Interviewer: The target is glutathione S-transferase 1-like, from Ditrysia.

Target sequence: MGAGGSKTVITSTLKHCTLWKADRCPACRAVMMALDAMNLSITEIDINMDKGEHRTPEMAVMNPIQTLPIFKDRELVLCDSHAINTYLASRYNNCGQLLPVDPGGRAIVDQLLHFNSGVLCPLYRSAAYPIMHENCNFVMPQQVSGIQSAYSDLECMLVGRTWLGGSWPTLADISIAATVSTLHILVPIDKSKYPRLSSWLYRMSEELFYITANKKGLGEFSRRIDSGCVCDEKEFKCPRTSIGRRLGAVTSETENK

Starting nanobody: QVQLQESGGGLVQAGGSLRLSCTYSGQIYKNSLIGWFRQAPGKERETVATIPLGISGSQYADAVKGRFTISRDNAKDTVYLEMNSLKPEDTAVYYCASTRGGYGPKDFTNWGQGTQVTVSS

Modelled complex:
């Protein structure tokens, strides 16, 4: 006898909400993972950033900074993934799991989101942008060192913890996993140096929301990094292998620790 | 409306073990939080452990950490409470409940009928 015969699983569809996103963008995937974890379904519009679709006049009216993701709920327009996710949790999903309602738990999540925005995201942008747009085919040594220092910071934050934010994954875990899984493709996490971070990312990779909303975009990011390094003329060639390795391992592999 | 049914209570000697089951049916959200609560005679209902249905992780009251384990089997629509190293102080009616938000008994909106656990010395 099947377990589903006596239940109805409810998904909340928000017909007045729209997300403009690109799957390869970690900030976009942070929103997509949060939507899945909150059991929310909204309209998602794919934007081709290589063709500049995020820079059209219509998009500029909504987001003058011309970044993704962009989110709209009726008249409200939000352009920061952390702002979007905390709004969604507060407005549409008030269970306190992903965004604690108590001030202390909320402060822990906020602190981690600021670390993602202030430390991890800038490291991602500095390493990835030259490869995708400026004919660079490696991550500069200073960028590698900065990323490894951030891995060390996260390793320390995970002492005595299964999840960054508390007893289960929070919006902080979701956002940092989107960024760290992308950084891992650029500068692989050395399991021997960062065993807690490596184990945490593996645990995140087994979550349904991660499988549903992060995995495909990581593949697209990896292919984009590889294709951005190809120079096909007699001129300067981009040696794509000096540091940049694609690692699909974060999505399904590694041993439990 | 979700319906919750507890089972597995009974009489056990101190140091023993019991496993409680909470089977849920009806309308349920993928992101629901299921909790075990207990109420001893003359005391207020208290949280024992909670588990989300849609993501990993669990939370425990200090009094039961290391002795009790909450788990779920979504294929069977069941949440379990494994109770080990039971003490007379664990004697109570145990309730299963669900919520879409909050952590305490006031925030849980759907309750089962309860199952008696009695731990004798």
């Amino acid at each position: 006898m099947g377990a589903g015969g006596s239940k109805t699983v409810i998904t909340s569809t928000l017909k007045h909400c729209t997300l403009w996103k690109a799957d390869r963008c970690p900030a976009c995937r942070a929103v997509m993972m949060a939507l899945d974890a909150m059991n929310l379904s909204i309209t998602e519009i794919d934007i081709n950033m290589d063709k500049g679709e995020h820079r059209t006049p219509e998009m500029a009216v909504m987001n003058p900074i011309q970044t993704l993701p962009i989110f709209k709920d009726r008249e409200l327009v939000l352009c920061d993934s952390h702002a979007i996710n905390t709004y969604l949790a507060s407005r549409y999903n008030n269970c306190g799991q992903l965004l604690p309602v108590d001030p202390g738990g909320r402060a822990i999540v906020d602190q981690l989101l600021h670390f993602n925005s202030g430390v991890l995201c800038p490291l991602y942008r500095s390493a990835a942008y030259p490869i995708m747009h400026e004919n660079c085919n490696f991550v500069m040594p200073q960028q590698v060192s900065g990323i490894q220092s951030a891995y060390s910071d996260l390793e320390c934050m995970l002492v005595g913890r299964t999840w960054l934010g508390g007893s289960w994954p929070t919006l902080a875990d979701i956002s940092i996993a989107a960024t760290v899984s992308t950084l891992h493709i650029l500068v692989p996490i050395d399991k021997s140096k960062y065993p807690r971070l490596s184990s945490w990312l593996y645990r995140m990779s087994e979550e349904l929301f991660y499988i549903t909303a992060n995995k495909k975009g990581l593949g697209e990011f990896s292919r984009r990094i590889d294709s951005g390094c190809v120079c096909d003329e007699k001129e300067f060639k981009c040696p794509r292998t000096s540091i940049g390795r694609r690692l699909g391992a974060v999505t399904s592999e590694t041993e439990n620790k | 409306q979700v319906q919750l049914q507890e089972s597995g209570g009974g009489l056990v000697q101190a140091g023993g073990s019991l496993r409680l089951s909470c089977t849920y049916s009806g309308q349920i959200y993928k992101n629901s939080l299921i909790g075990w609560f207990r109420q001893a005679p003359g005391k207020e209902r208290e949280t024992v452990a909670t588990i989300p249905l849609g993501i990993s992780g669990s939370q425990y009251a200090d009094a039961v950490k290391g002795r009790f384990t909450i788990s779920r089997d979504n294929a069977k629509d069941t949440v379990y409470l494994e109770m080990n190293s039971l003490k007379p102080e664990d004697t109570a009616v145990y309730y299963c409940a669900s919520t879409r938000g909050g952590y305490g008994p006031k925030d849980f909106t759907n309750w089962g009928q309860g199952t008696q656990v009695t731990v004798s010395s």

All structures and binding outcomes here are predictions, with no measurements behind them.

Binder Tyr103, numbered sequentially, lies in CDR3 against target Gly96 and Trp168, hydrogen-bonding to the Gly96 backbone. Does Tyr103→Ala damage binding?

Designer: It doesn't; predicted binding improves, and the mutation stays. Ala103 makes no lasting contact, while binder Lys30 gains a hydrogen bond to the target's Asp36 backbone. Removing the ring may let the nanobody settle more comfortably.

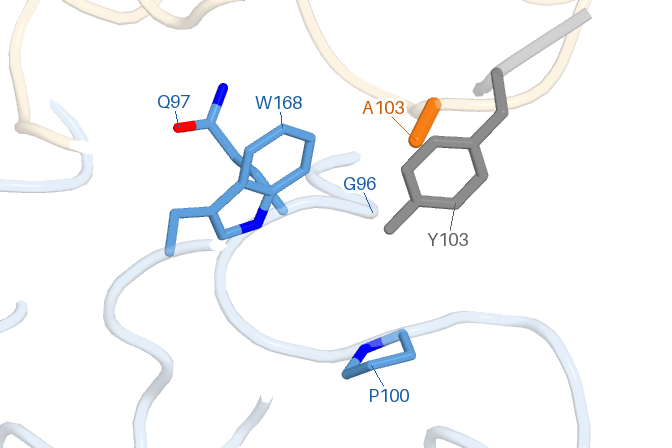
Tyr103→Ala near target Gly96 and Trp168, with the old side chain gray, the new one orange and target residues blue. In every panel, a dashed line is a polar contact in that particular model; some don't hold up in repeat predictions, and the text doesn't count them.

Interviewer: Consider Gly26→Asp/Ser56→Ile. In CDR1, Gly26 grazes target Ser6, Lys7 and Thr8; in CDR2, Ser56 rests on target Trp163 and hydrogen-bonds to Glu207. Does the pair raise, lower or preserve binding?

Designer: It lowers predicted binding sharply, leaving no reliable pose. Isoleucine lacks the hydroxyl that serine offers Glu207, though either mutation could be responsible.

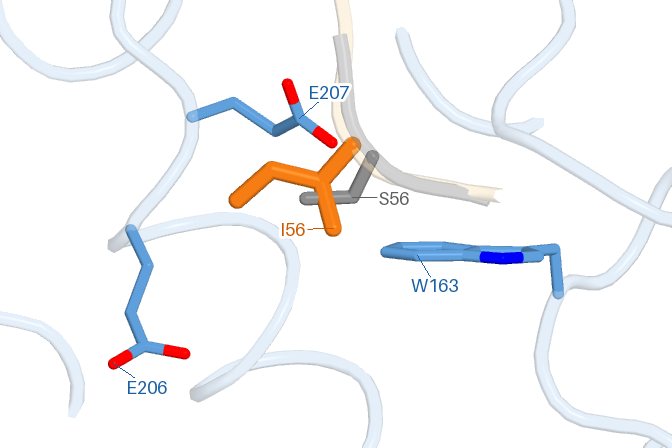
Ser56→Ile beside target Trp163 and Glu207.

Interviewer: CDR1's Asn31 contacts target Met38 and Asn39 and hydrogen-bonds with Met38 and Gln97, while binder Leu33 leans on target Trp168. Would ordering Asn31→Gln/Leu33→Thr give me a better binder?

Designer: No, a worse one is predicted. Gln31 keeps the hydrogen bonds but loses Asn39, and Thr33 trades Trp168 for a hydrogen bond to Gln97. That bond probably fails to repay the lost packing.

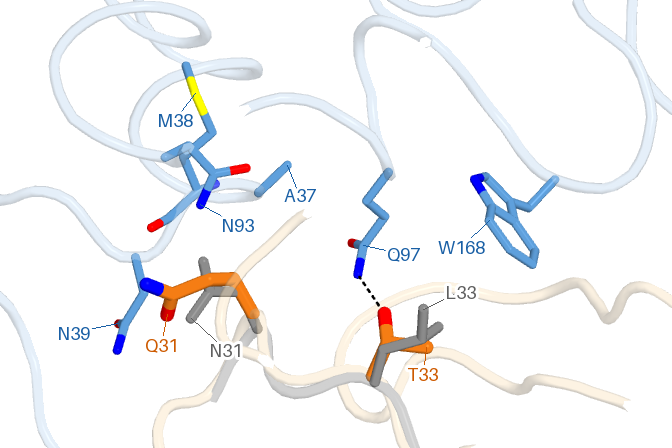
Asn31→Gln/Leu33→Thr with target Met38, Asn39, Gln97 and Trp168.

Interviewer: Characterise the effect of Thr50→Ile/Pro52→Phe in CDR2. Thr50 brushes target Trp168, and Pro52 sits against it.

Designer: Very unfavourable: modelled binding suffers badly, and the nanobody's placement becomes uncertain. Extra bulk may crowd the tryptophan, or losing proline may reshape the loop.

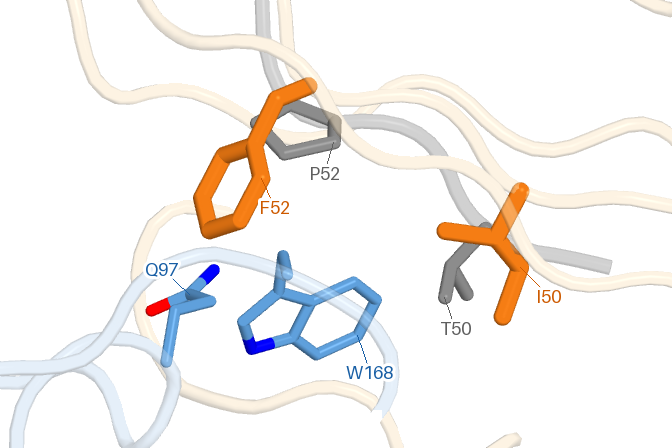
Thr50→Ile/Pro52→Phe near target Gln97 and Trp168.

Interviewer: CDR3's Gly102 shares a backbone hydrogen bond with target Asn94. Assess whether Gly102→Asp damages binding.

Designer: It doesn't; predicted binding is about the same. Asp102 loses that bond and only skims target Ser12 and Tyr92, while binder Leu33 gains contact with target Gln97, perhaps compensating. The best design so far keeps glycine.

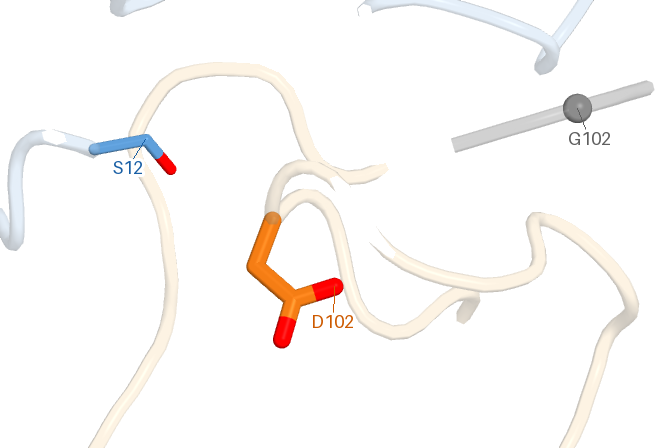
Gly102→Asp near target Ser12, with the old binder laid onto the new pose.

Interviewer: Consider Ile28→Leu/Asn31→Arg. CDR1's Ile28 pairs its backbone with target Thr8 and Ile10, and Asn31 meets target Met38, Asn39 and Gln97. Does binding rise, fall or hold?

Designer: It falls steeply in the prediction, with no trustworthy pose. Arginine may be too long for asparagine's place, and leucine lacks the beta-branching that favours an extended backbone.

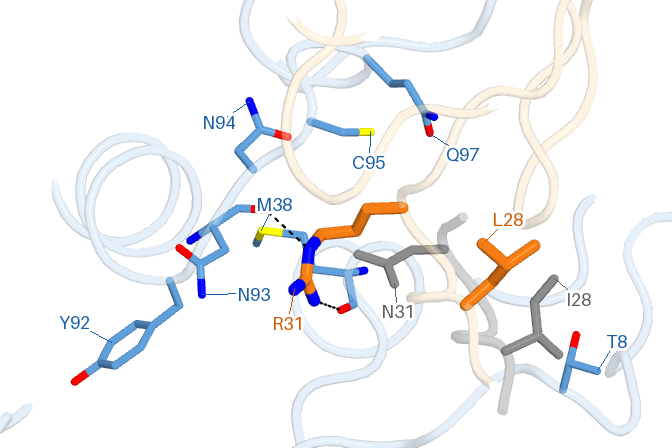
Ile28→Leu/Asn31→Arg with target Thr8, Met38 and Gln97.

Interviewer: Would Gly26→Ser/Ile55→Val give me a better binder? Gly26 lightly meets target residues 6 to 8, and CDR2's Ile55 nestles against target Trp168 and Phe209.

Designer: No, it is predicted to be worse, and its pose is unresolved. Valine may be too short to cover those aromatic rings, but serine's share is unknown.

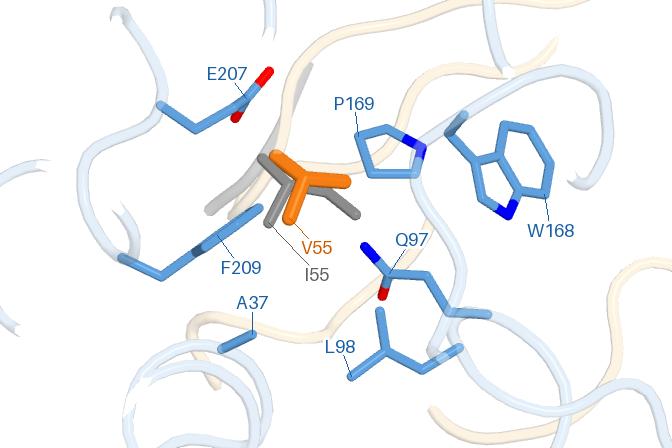
Ile55→Val near target Trp168 and Phe209.

Interviewer: Characterise Leu33→Phe/Ser58→Asp. Leu33 contacts target Trp168, and CDR2's Ser58 bonds backbone to backbone with target Ser167.

Designer: Strongly unfavourable for computed binding, and no convincing complex emerges. A larger ring could crowd Trp168, or aspartate's charge could be costly to bury.

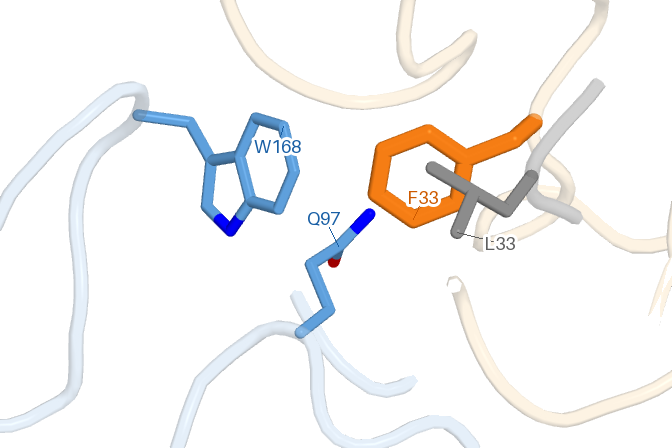
Leu33→Phe beside target Gln97 and Trp168.

Interviewer: Does Ile28→Leu/Gly101→Tyr damage binding? Ile28 pairs with target Thr8 and Ile10, while CDR3's Gly101 just reaches target Asn94 and Cys95.

Designer: It does; predicted binding suffers, with no dependable pose. Both variants containing Leu28 fare poorly, which casts suspicion on leucine without isolating it.

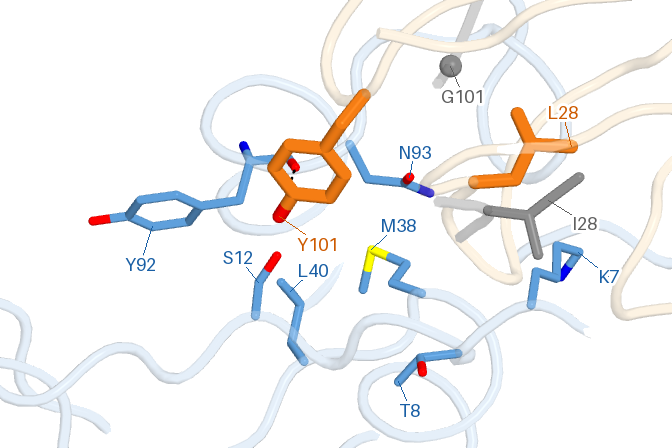
Ile28→Leu/Gly101→Tyr with target Lys7, Thr8, Tyr92 and Asn93.

Interviewer: Consider Gly26→Arg alone, where glycine skirts target Ser6, Lys7 and Thr8. Does it raise, lower or preserve binding?

Designer: It lowers modelled binding. Arg26 retains only a faint contact with Thr8. Together with the aspartate and serine variants, this suggests that glycine's small size or backbone freedom suits the position.

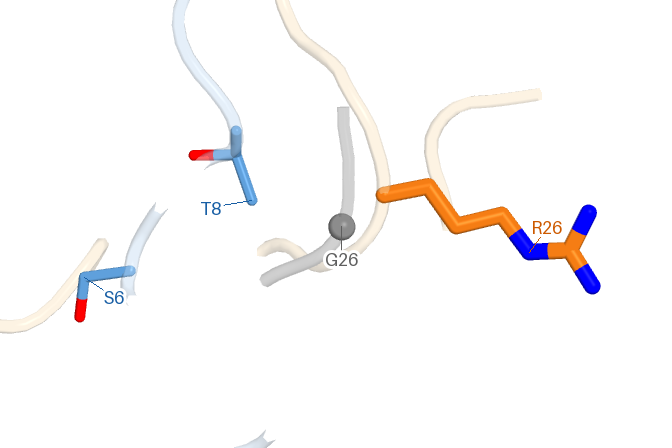
Gly26→Arg beside target Ser6 and Thr8.

Interviewer: CDR1's Lys30 forms a salt bridge with target Asp36, hydrogen-bonds to its backbone and touches Asn39. CDR2's Gly54 has no stable contact. Would ordering Lys30→Pro/Gly54→Asn give me a better binder?

Designer: Yes, a better one is predicted, and both mutations carry forward. Pro30 gives up Asp36 and lies against target Val9 and Asn39, while Asn54 hydrogen-bonds to the target's Ala37 backbone. Proline may stiffen CDR1 and asparagine may anchor CDR2, but their contributions can't be separated.

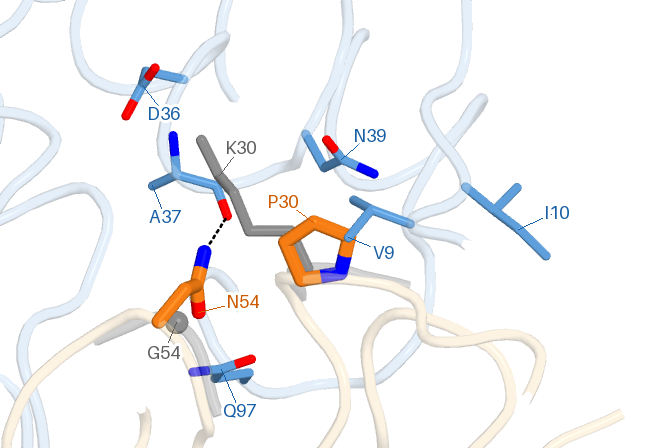
Lys30→Pro/Gly54→Asn with target Val9, Asp36, Ala37 and Asn39.

Interviewer: Characterise Ile28→Gln/Gly57→Met. Ile28 now rests on target Lys7 besides pairing with Thr8 and Ile10; CDR2's Gly57 grazes target Trp163, Ser167 and Trp168.

Designer: Unfavourable: expected binding drops greatly, and the pose is unclear. Methionine may not fit where glycine does, and glutamine may support the backbone pairing less well.

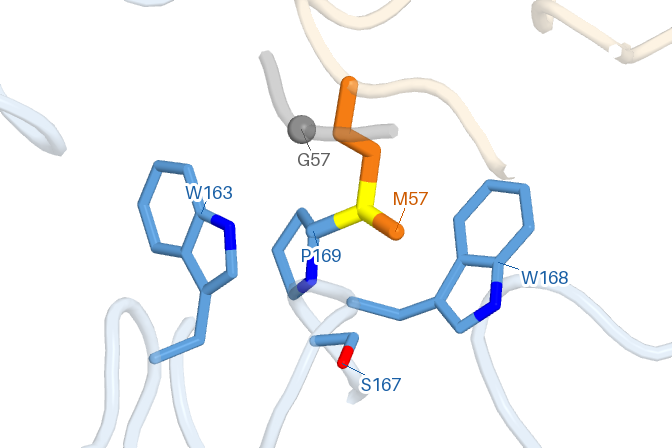
Gly57→Met among target Trp163, Ser167 and Trp168.

Interviewer: Assess whether Ile28→Val/Ile55→Met damages binding. Ile28 has those same partners, and Ile55 contacts target Gln97, Trp168 and Phe209.

Designer: It doesn't; predicted binding improves, making this the best design so far. Val28, still beta-branched, preserves isoleucine's contacts. Met55 leaves Trp168, keeps Gln97 and Phe209, and reaches target Leu98 and Pro169. Binder Asn54 also gains a hydrogen bond to Gln97. Flexible methionine plausibly fits this largely nonpolar patch better, although valine may contribute.

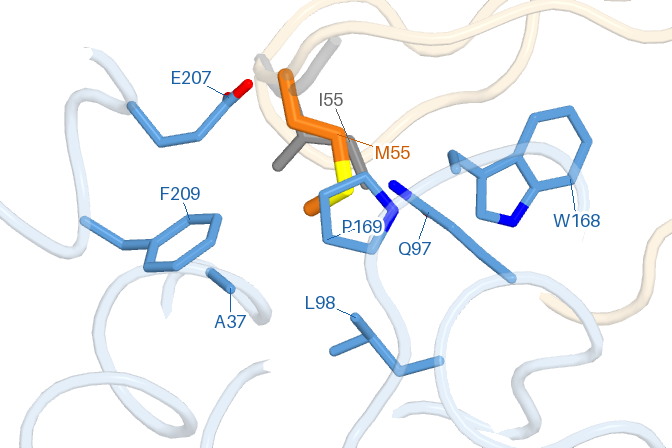
Ile55→Met among target Gln97, Leu98, Pro169 and Phe209.

Interviewer: Consider Asn54→Asp/Ser56→Thr. Asn54 hydrogen-bonds to target Ala37 and Gln97, and Ser56 engages target Trp163 and Glu207. Does binding rise, fall or hold?

Designer: It is predicted to fall a long way, without a credible pose. Aspartate cannot donate a hydrogen bond to a backbone carbonyl as asparagine can, and threonine's methyl might crowd Trp163. Either could explain the loss.

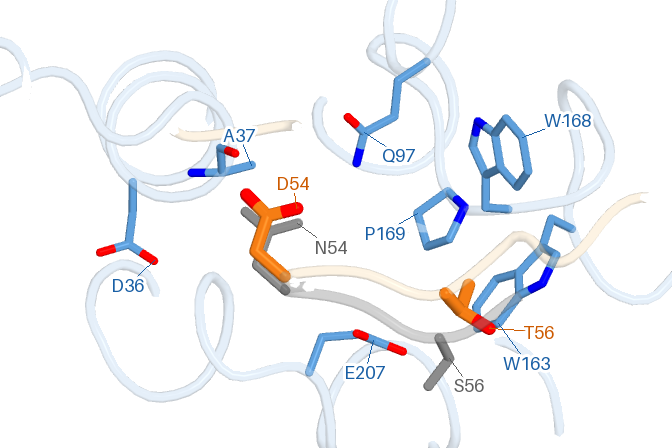
Asn54→Asp/Ser56→Thr near target Ala37, Gln97, Trp163 and Glu207, with the variant laid onto the earlier design's pose.

Interviewer: Pro30 sits against target Val9 and Asn39. Would Pro30→Ile give me a better binder than I have now?

Designer: No, a far worse one by prediction. Ile30 keeps Asn39 but loses Val9. Binder Asn54 also loses its bond to target Gln97, and binder Gln59 its packing against target Ser167. The earlier lysine shows that proline isn't the only workable residue, but isoleucine may shift how the nanobody sits.

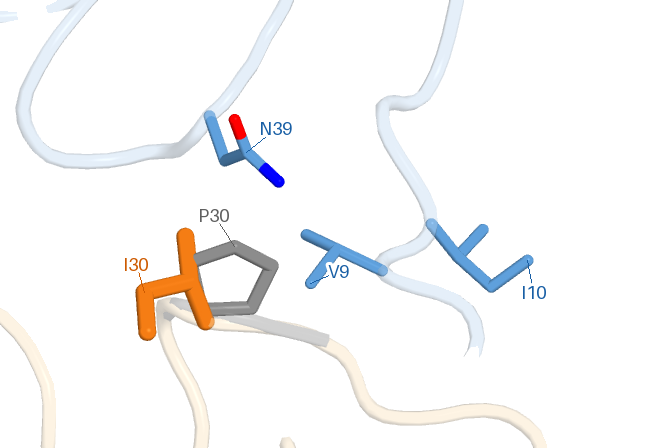
Pro30→Ile beside target Val9, Ile10 and Asn39.

Interviewer: Which design is best overall?

Designer: The one carrying Ile28→Val/Lys30→Pro/Gly54→Asn/Ile55→Met/Tyr103→Ala. Its predicted binding is far better than the starting nanobody's, with moderate confidence in the interface.

Final sequence: QVQLQESGGGLVQAGGSLRLSCTYSGQVYPNSLIGWFRQAPGKERETVATIPLNMSGSQYADAVKGRFTISRDNAKDTVYLEMNSLKPEDTAVYYCASTRGGAGPKDFTNWGQGTQVTVSS

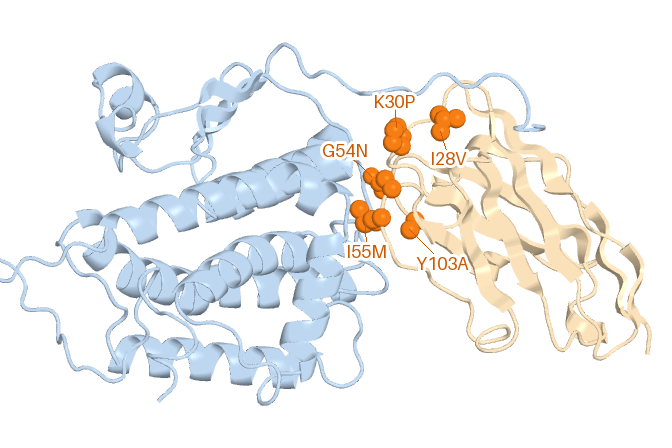
The whole final complex, with the target pale blue, the binder pale orange and side chains that differ from the start as orange spheres.

Interviewer: What does this target want from a binder?

Designer: The predictions favour an interface carried by CDR1 and CDR2. In CDR1, they favour glycine at 26 and a beta-branched residue at 28, pairing with the backbone of target Ser6, Thr8 and Ile10. Binder Pro30 covers target Val9, binder Asn31 bonds to target Met38 and Asn93, and framework Asp77 forms a salt bridge with target Lys7.

Binder Leu33, Pro52 and Gln59 gather around target Trp168. Nearby, the predictions favour a neutral hydrogen-bond donor at 54, a flexible hydrophobic side chain at 55 and a small hydroxyl at 56 for target Glu207. Alanine is preferred to tyrosine at 103.

They argue against arginine at 26 and isoleucine at 30. Added bulk at 52 or 57 and negative charge at 54 or 58 also look risky, though that evidence comes only from paired mutations.